# Nanobody replacements against a cellobiose transporter subunit

A tyrosine marked the site on this target, PTS cellobiose transporter subunit IIB from Aerococcus. It began a loop segment that continued with valine, proline and leucine, near a helix carrying serines and lysines.

Target sequence: MKKVLIVCAGGMSSSLVAKKATALFQTAGKAIEVNATSVYAGQKAIEDDQFDLYLVSPQTRMFFDQLAKFANRMHKPIAKIPPQAYVPLPRQTQMLADLIEVHLENR

Starting nanobody (VHH): EVQLVESGGGLVQPGGSLRLSCAASGFTFSDNDMIGWVRRAPGKGEELVAYVILEGSITWYADSVKGRFTISADISKNTAYLQMNSLRVEDTAVYYCARLDLASGDPDEGIYWGQGTLVTVSS

Co-folded model of the target and the binder:
């Protein structure tokens, strides 16, 4: 099981995006789980090396450099979600899933 | 009953402007909502045109409309808008409003569609 974390704004603002991506991987028979959390909890998760890939939502893109410092020290990939892929509709969820697989392979 | 009702479509000449509205009823727009506009032109698939995420007023536009269209929302009126300027013939389509509850934990729920409003750009 590969574990992916979306860092998003406070509250649960990426829960649907994460759930749609997880469901798409499940239907495809791929062992990839996508979760979402806030910037603060996300930084803690990176520091504790809890995930295989970190993604930064468009709302939190200004925190990318800060979060990337921690992810790079743990030798884990981190990427920004392109705004077009941050939409929980079928085509855009597929875009997000493709981006996730590319980054998981690039370890 | 949760409903989204689009209005403001019509016939306009190239170079003209229209303002589409998307009025919500049965629920109130909240910070966790993404409001999007999707268009379907005759014989073509769906194109995501623009969205706004209400928390932080984060907007995105497709390259095909960037600089010409502006999305906004007025929470006090429970309505989202798409201001369309410098319209072109290729903007002719049925425009649909969608509400996407980004905080939803149920992948089978959280997305609501309007019935669409027709925009025709022609000489």
């Amino acid at each position: 099981m590969k574990k992916v974390l979306i860092v998003c704004a406070g509250g649960m603002s990426s829960s649907l995006v994460a759930k749609k991506a997880t469901a798409l991987f499940q239907t495809a028979g791929k062992a990839i789980e996508v979760n979402a959390t806030s910037v603060y909890a996300g930084q803690k998760a990176i520091e504790d090396d809890q995930f295989d890939l970190y993604l930064v939502s468009p709302q939190t893109r200004m925190f990318f450099d800060q979060l990337a410092k921690f992810a790079n020290r743990m030798h884990k990939p981190i990427a920004k979600i392109p705004p077009q892929a941050y939409v929980p509709l079928p085509r855009q969820t597929q875009m997000l899933a493709d981006l996730i697989e590319v980054h998981l392979e690039n370890r | 009953e949760v409903q989204l009702v689009e209005s403001g479509g019509g016939l306009v000449q190239p170079g003209g402007s229209l303002r589409l509205s998307c009025a919500a009823s049965g629920f109130t727009f909240s910070d966790n909502d993404m409001i999007g506009w999707v268009r379907r032109a005759p014989g073509k698939g769906e194109e995501l045109v623009a969205y706004v995420i209400l928390e932080g007023s984060i907007t995105w536009y497709a390259d095909s409309v960037k600089g010409r269209f502006t999305i906004s929302a007025d929470i006090s009126k429970n309505t989202a808008y798409l201001q369309m300027n410098s319209l072109r013939v290729e903007d002719t389509a049925v425009y649909y409003c969608a509400r996407l509850d980004l905080a939803s934990g149920d992948p089978d729920e959280g997305i609501y569609w309007g019935q669409g409003t027709l925009v025709t750009v022609s000489s």

Nothing here was measured by experiment: structures and binding effects alike were computed predictions. Numbering is sequential along each chain and follows no antibody scheme.

In the starting design, CDR3 lay against target residues M12 to K20 and reached target P88 and L89. CDR1, CDR2 and the framework met the target around Q59 and the Y86 loop. Each design was built on and compared with the reference, the best design so far, which at first was the starting nanobody.

## A103I+S104D

In CDR3, A103 packed against target M12, while S104 touched target L16 and shared a backbone hydrogen bond with it. The predicted verdict on A103I+S104D was a severely impaired binder. No reliable pose emerged. Branched bulk or a new charge may have disturbed this close approach of the backbones, but the two effects could not be separated.

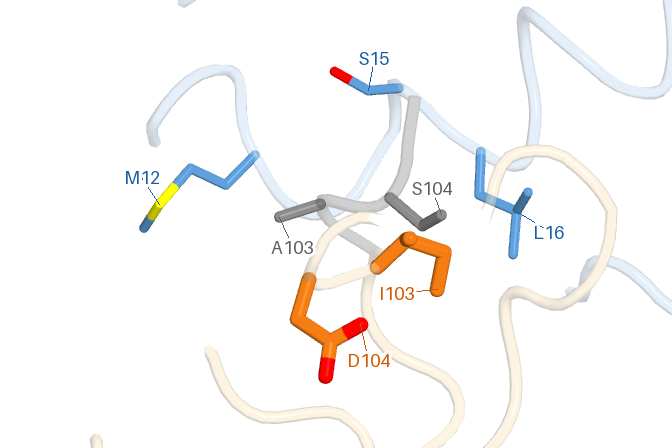
A103I+S104D near target M12, S15 and L16, with old side chains gray, new ones orange and target residues blue. Here and below, any dashes link polar atoms that lie close in one sampled model; the text goes by what most predictions agree on, which may be fewer bonds.

## S104L

Here the serine that lay against target L16 was replaced alone. Against the reference, S104L lost heavily on predicted affinity. The binder could not be placed with confidence. Although leucine pairs well with leucine in principle, this position probably lacked room for it.

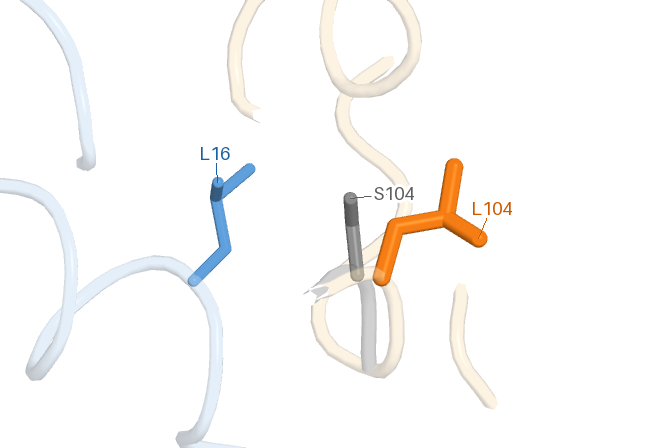
S104L laid onto the reference pose, beside target L16.

## Y51I

Y51 in CDR2 hydrogen-bonded to the backbone of target P83 and packed against P83 and V87. What Y51I did to predicted binding was leave it about as it was, and the reference stayed.

The pose shifted, with I51 resting on target P83 and Q84. Binder I53 traded target Y86 for P58, binder W60 gained a hydrogen bond to target Q84, and binder L100 took over from L48 against target V87. Binder I58 left target Q59. These gains and losses plausibly cancelled.

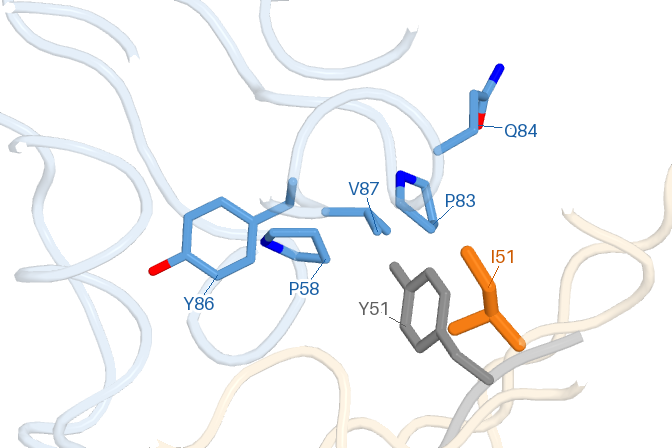
Y51I among target P58, P83, Q84, Y86 and V87.

## L100N+D101E

L100 in CDR3 sat against target P88 and L89, while its neighbour D101 only grazed target L16. The computed binding verdict for L100N+D101E: greatly worsened. There was no dependable pose. A polar amide facing proline and leucine was a likely mismatch, though the longer acid may have contributed.

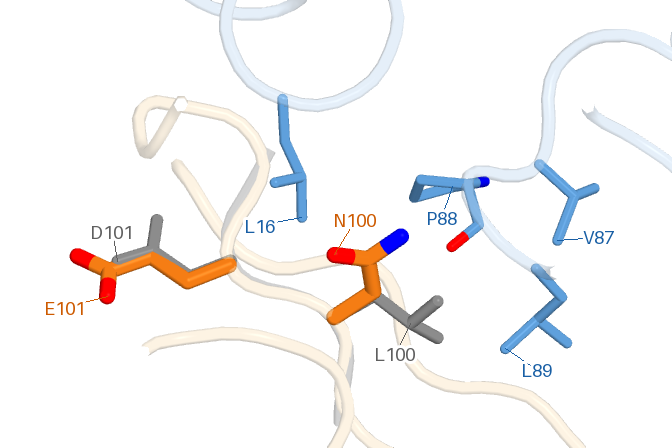
L100N+D101E laid onto the reference pose, with target L16, V87, P88 and L89.

## A103G+G105E

Binder A103 rested on target M12, and G105, further along CDR3, scarcely reached target K19. A103G+G105E was predicted to be a roughly equivalent binder and was not carried forward.

G103 only brushed target M12 and S15, but E105 packed against M12 and formed a salt bridge with target K19. The glutamate may have repaid what removing the methyl group cost.

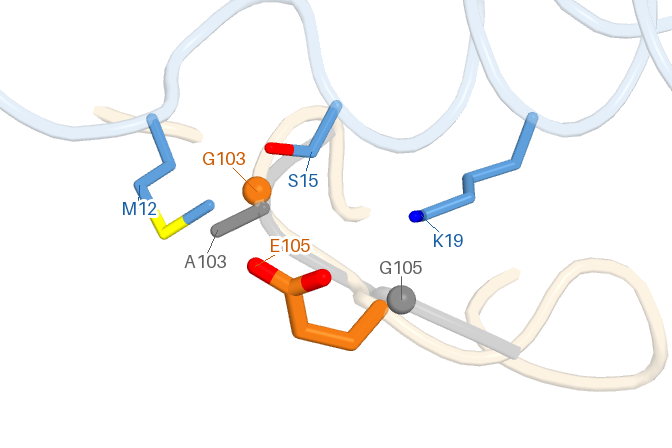
A103G+G105E with target M12, S15 and K19.

## N32S+Y51D

N32 in CDR1 lightly touched target M12 and S13, whereas binder Y51 packed against target P83 and V87 and bonded to the P83 backbone. On modelled affinity, N32S+Y51D fell far behind the reference. Its placement was uncertain. A short, charged aspartate probably suited this nonpolar patch poorly, although N32S could not be cleared.

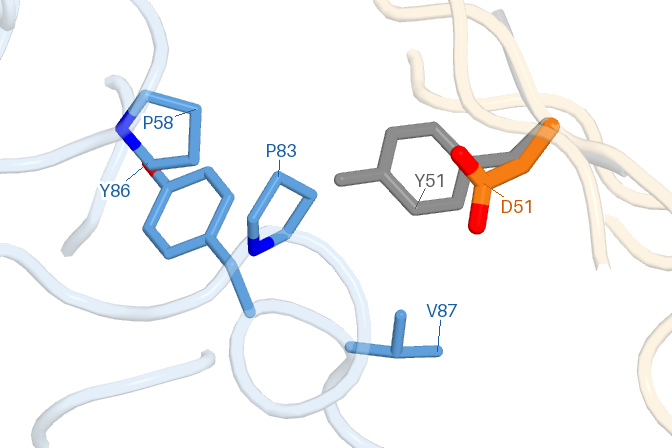
Y51D laid onto the reference pose, near target P58, P83, Y86 and V87.

## L100V+I111L

Both of these CDR3 residues contacted target L89, and L100 also met target P88. The expected effect of L100V+I111L was to leave binding much the same, so the reference stood.

V100 kept only target P88, L111 held target L89, and binder L102 lost its packing with P88. The patch seemed to tolerate modest reshaping when the side chains remained hydrophobic.

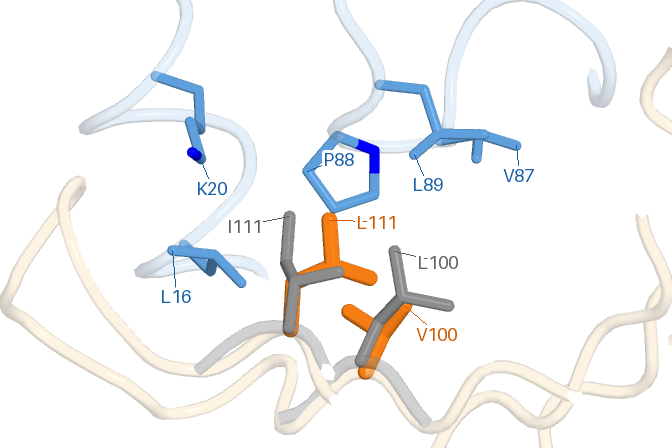
L100V+I111L with target L16, K20, V87, P88 and L89.

## N32T+I53Q

I53 in CDR2 lay against target Q59 and Y86, while binder N32 skimmed target M12 and S13. The predicted binding verdict for N32T+I53Q: much worse. No trustworthy complex was obtained. Glutamine may have been a poor substitute for hydrocarbon beside the target's tyrosine ring, but neither replacement was tested alone.

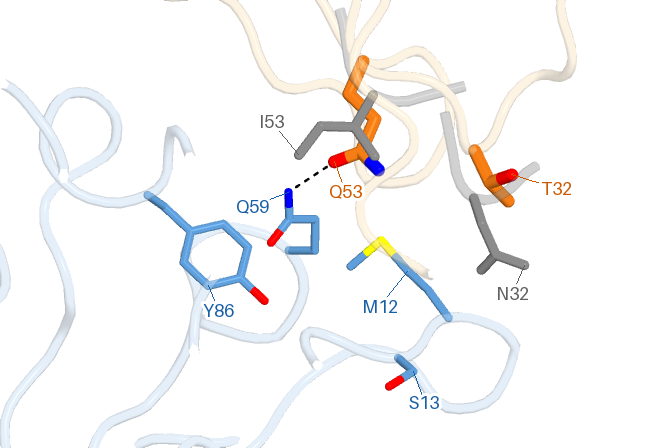
N32T+I53Q with target M12, S13, Q59 and Y86.

## M34Y+A103W

M34 in CDR1 packed against target Y86 and V87, and binder A103 against target M12. The computed verdict on M34Y+A103W was a badly impaired binder. Its pose remained unresolved. Either aromatic ring could have crowded a place where a slimmer side chain already reached the target.

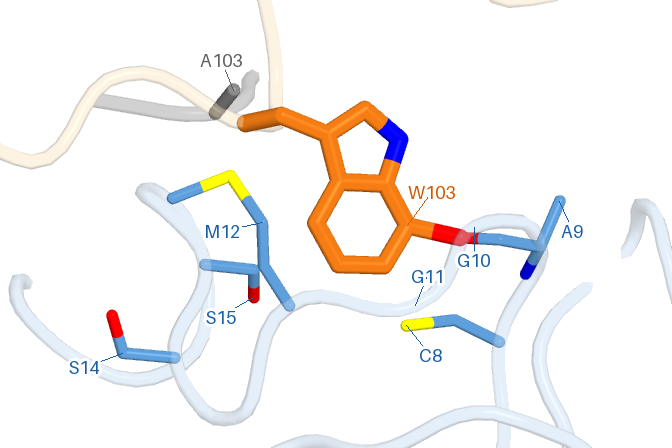
A103W beside target C8 to M12, S14 and S15.

## Y51W

Binder Y51 offered packing to target P83 and V87 and a hydrogen bond to the P83 backbone. Against the reference, Y51W lost by a wide margin on predicted affinity. No contacts could be assigned reliably. Since isoleucine had been tolerated without that hydrogen bond, the bulk of the indole was the likelier problem.

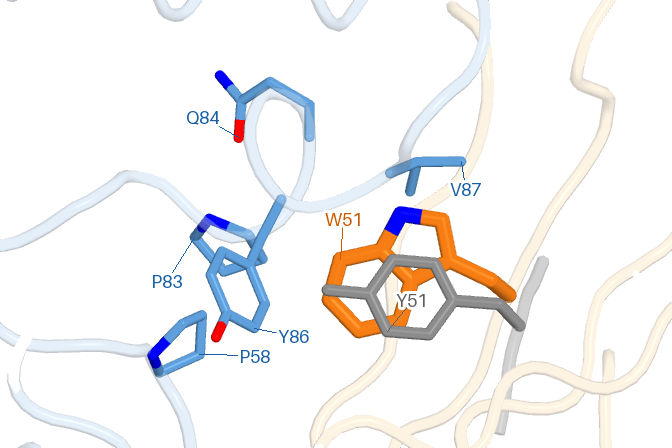
Y51W among target P58, P83, Q84, Y86 and V87.

## G105D+P107F

P107 in CDR3 packed against target K19 and hydrogen-bonded through its backbone to target K20. Binder G105 made only glancing contact with K19. What G105D+P107F did to modelled binding was weaken it sharply. No convincing pose was found. An acid at 105 had been tolerated in A103G+G105E, which cast suspicion on phenylalanine without isolating it.

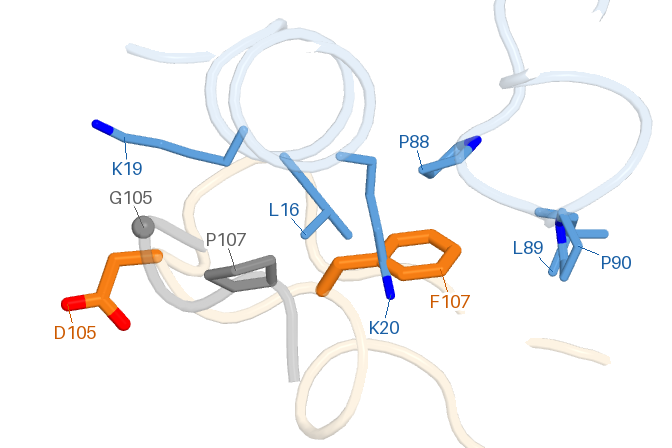
G105D+P107F laid onto the reference pose, with target L16, K19, K20 and P88 to P90.

## N32T+S104T

Binder S104 met target L16 backbone to backbone, while binder N32 hardly touched target M12 and S13. The expected binding verdict for N32T+S104T: far worse. The binding geometry was uncertain. Together with S104L, this suggested that even a small branch at 104 might be too much, although N32T could also have been responsible.

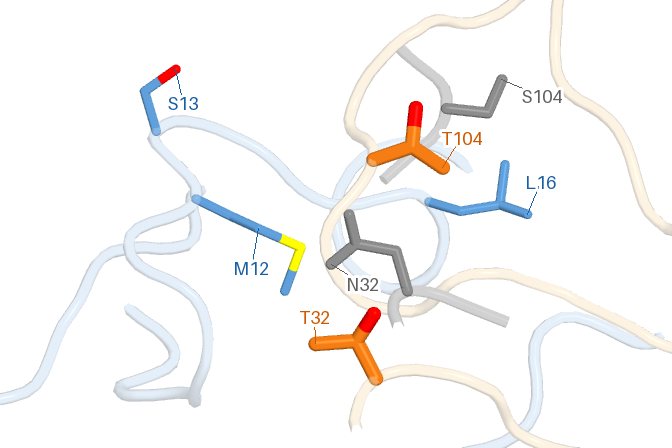
N32T+S104T with target M12, S13 and L16.

## I58R

I58 in CDR2 rested against target Q59. I58R was predicted to give a strongly impaired binder. It yielded no reliable pose. Target R61 lay nearby, so charge repulsion was a plausible cause, as was the loss of compact hydrophobic packing.

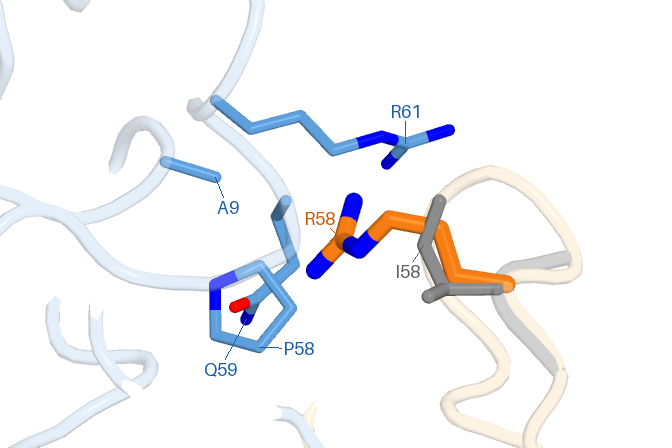
I58R laid onto the reference pose, near target A9, P58, Q59 and R61.

## N32H+I53Y

Binder I53 contacted target Q59 and Y86, and binder N32 sat at the fringe of target M12 and S13. Compared with the reference, N32H+I53Y lost a great deal of computed affinity. The complex could not be modelled confidently. Position 53 may have needed a compact aliphatic group, but both designs that changed it also changed N32.

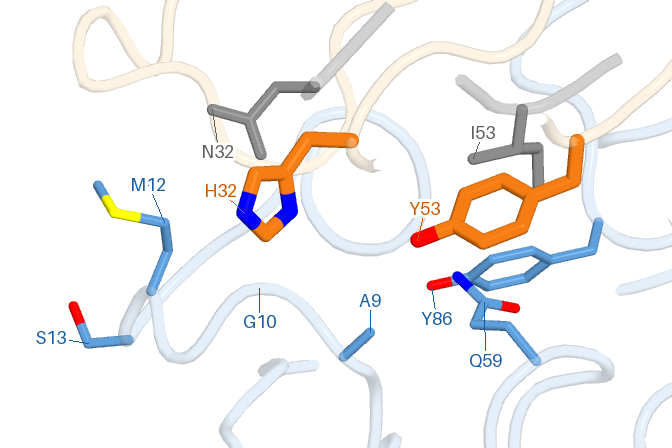
N32H+I53Y with target A9, G10, M12, S13, Q59 and Y86.

## A103Y+E109Y

Within CDR3, A103 packed against target M12, and E109 just brushed target L16. The predicted effect of A103Y+E109Y was to weaken binding greatly. No pose was secure. Designs with isoleucine, tryptophan or tyrosine at 103 had all fared badly while the glycine design held level, suggesting a tight space, though each carried a second replacement.

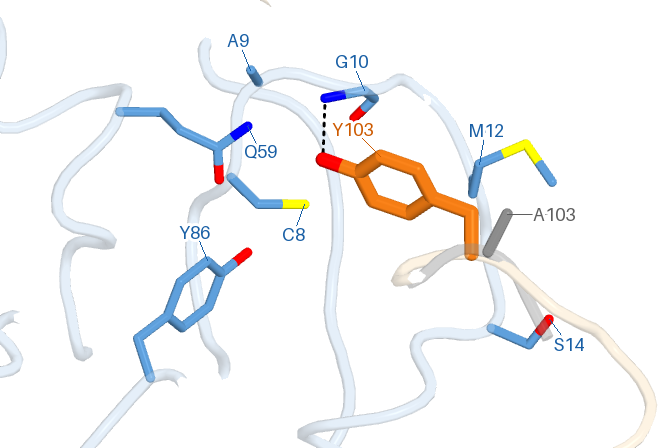
A103Y near target C8 to G10, M12, S14, Q59 and Y86.

## G105W+P107F

Binder G105 lay at the edge of target K19, and binder P107 engaged target K19 and K20. The modelled binding verdict for G105W+P107F: severely worsened. Its contacts could not be established. Phenylalanine at 107 was again suspect, but tryptophan could also have hindered a turn that glycine made easily.

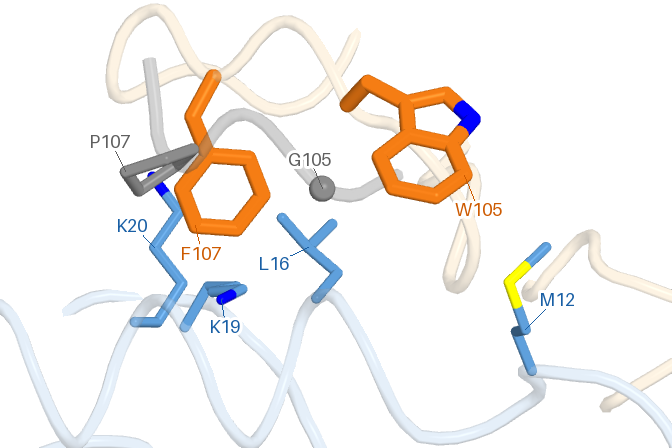
G105W+P107F laid onto the reference pose, with target M12, L16, K19 and K20.

## L100F

L100 in CDR3 packed against target P88 and L89. The predicted verdict on L100F was an improved binder, and it became the reference.

F100 kept both contacts and added target V87, while binder P107 gained packing against target K20. The broad ring probably covered this nonpolar loop more fully than leucine had. That reading fitted the earlier designs, in which hydrophobic valine was tolerated and polar asparagine accompanied a large loss.

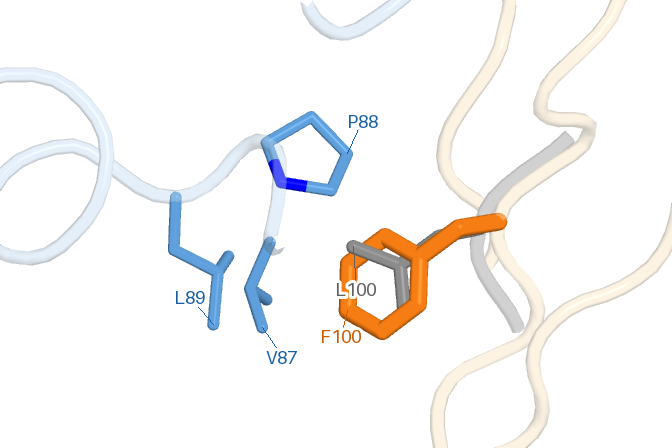
L100F against target V87, P88 and L89.

## N32D+L102Y

In the new reference, binder N32 packed against target M12, and L102 in CDR3 shared a backbone hydrogen bond with target L16. Against this reference, N32D+L102Y lost heavily on predicted affinity.

D32 only grazed target S13. Y102 packed against target S13, V17, Y86 and P88, paired its backbone with target S15 and L16, and hydrogen-bonded to the Y86 backbone. Binder P107 reached target A23 and binder I111 reached target K20, while framework L48 lost target Q92. These largely richer contacts did not explain the loss. An unseen cost of burying tyrosine or charging position 32 was possible.

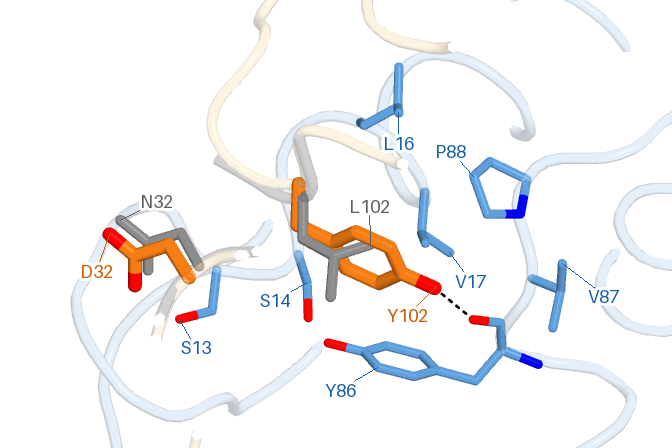
N32D+L102Y with target S13, S14, L16, V17 and Y86 to P88.

## M34G+P107I

M34 in CDR1 lay against target Y86 and V87. P107 in CDR3 packed against target K19 and K20, with a backbone hydrogen bond to the latter. What M34G+P107I did to predicted binding was strengthen it, and both replacements were carried forward.

G34 made no lasting target contact, and I107 kept the packing and hydrogen bond at target K20. Binder Y51 moved its packing and hydrogen bond from target P83 to Y86, binder I53 gained target P58, and binder W60 left P83. Removing methionine may have let CDR2 settle against the target loop, but the credit could not be divided between the replacements.

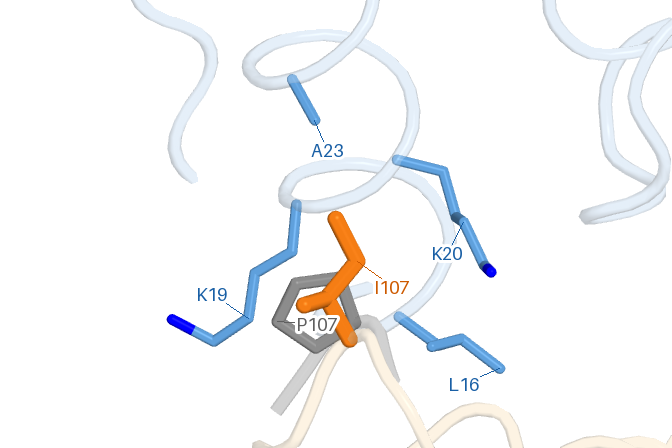
P107I beside target L16, K19, K20 and A23.

## M34G+L100F+P107I

The best design overall carried M34G+L100F+P107I. It was predicted to bind far better than the start, with a confidently modelled interface.

Final sequence: EVQLVESGGGLVQPGGSLRLSCAASGFTFSDNDGIGWVRRAPGKGEELVAYVILEGSITWYADSVKGRFTISADISKNTAYLQMNSLRVEDTAVYYCARFDLASGDIDEGIYWGQGTLVTVSS

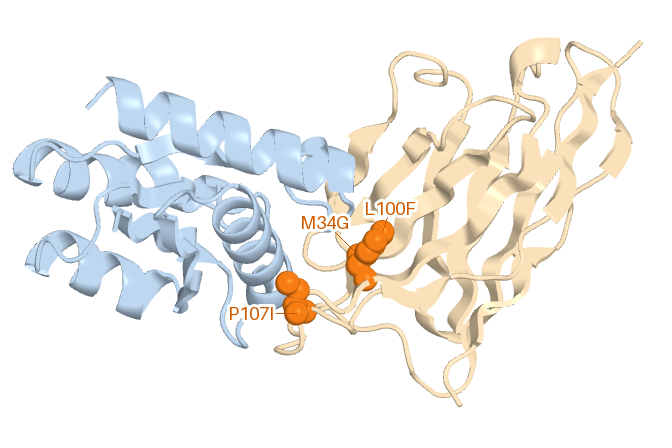
The whole final complex, with the target pale blue, the binder pale orange and side chains that differ from the start as orange spheres.

## What the target wanted from a binder

The predictions favored hydrophobic cover for target V87, P88 and L89. Phenylalanine at binder position 100 was the only gain traced to a single replacement, and binder L48, L102, I111 and W113 completed that surface.

Along the target helix, they favored backbone hydrogen bonds from binder 102, 104 and 107 to target S15, L16 and K20, with small side chains at 103 and 104. In CDR2, tyrosine or isoleucine served at 51, and the best design kept isoleucines at 53 and 58 against target P58 and Q59. Glycine at binder 34 and isoleucine at 107 were favored as a pair.

The clearest replacements to avoid were Y51W, I58R and S104L. Paired designs argued less directly against bulk at binder 103, phenylalanine at 107, aspartate at 51, asparagine at 100 and tyrosine at 102. Every design that replaced binder N32 was also predicted to bind far worse, so the predictions favored leaving it in place, although its own role was never isolated.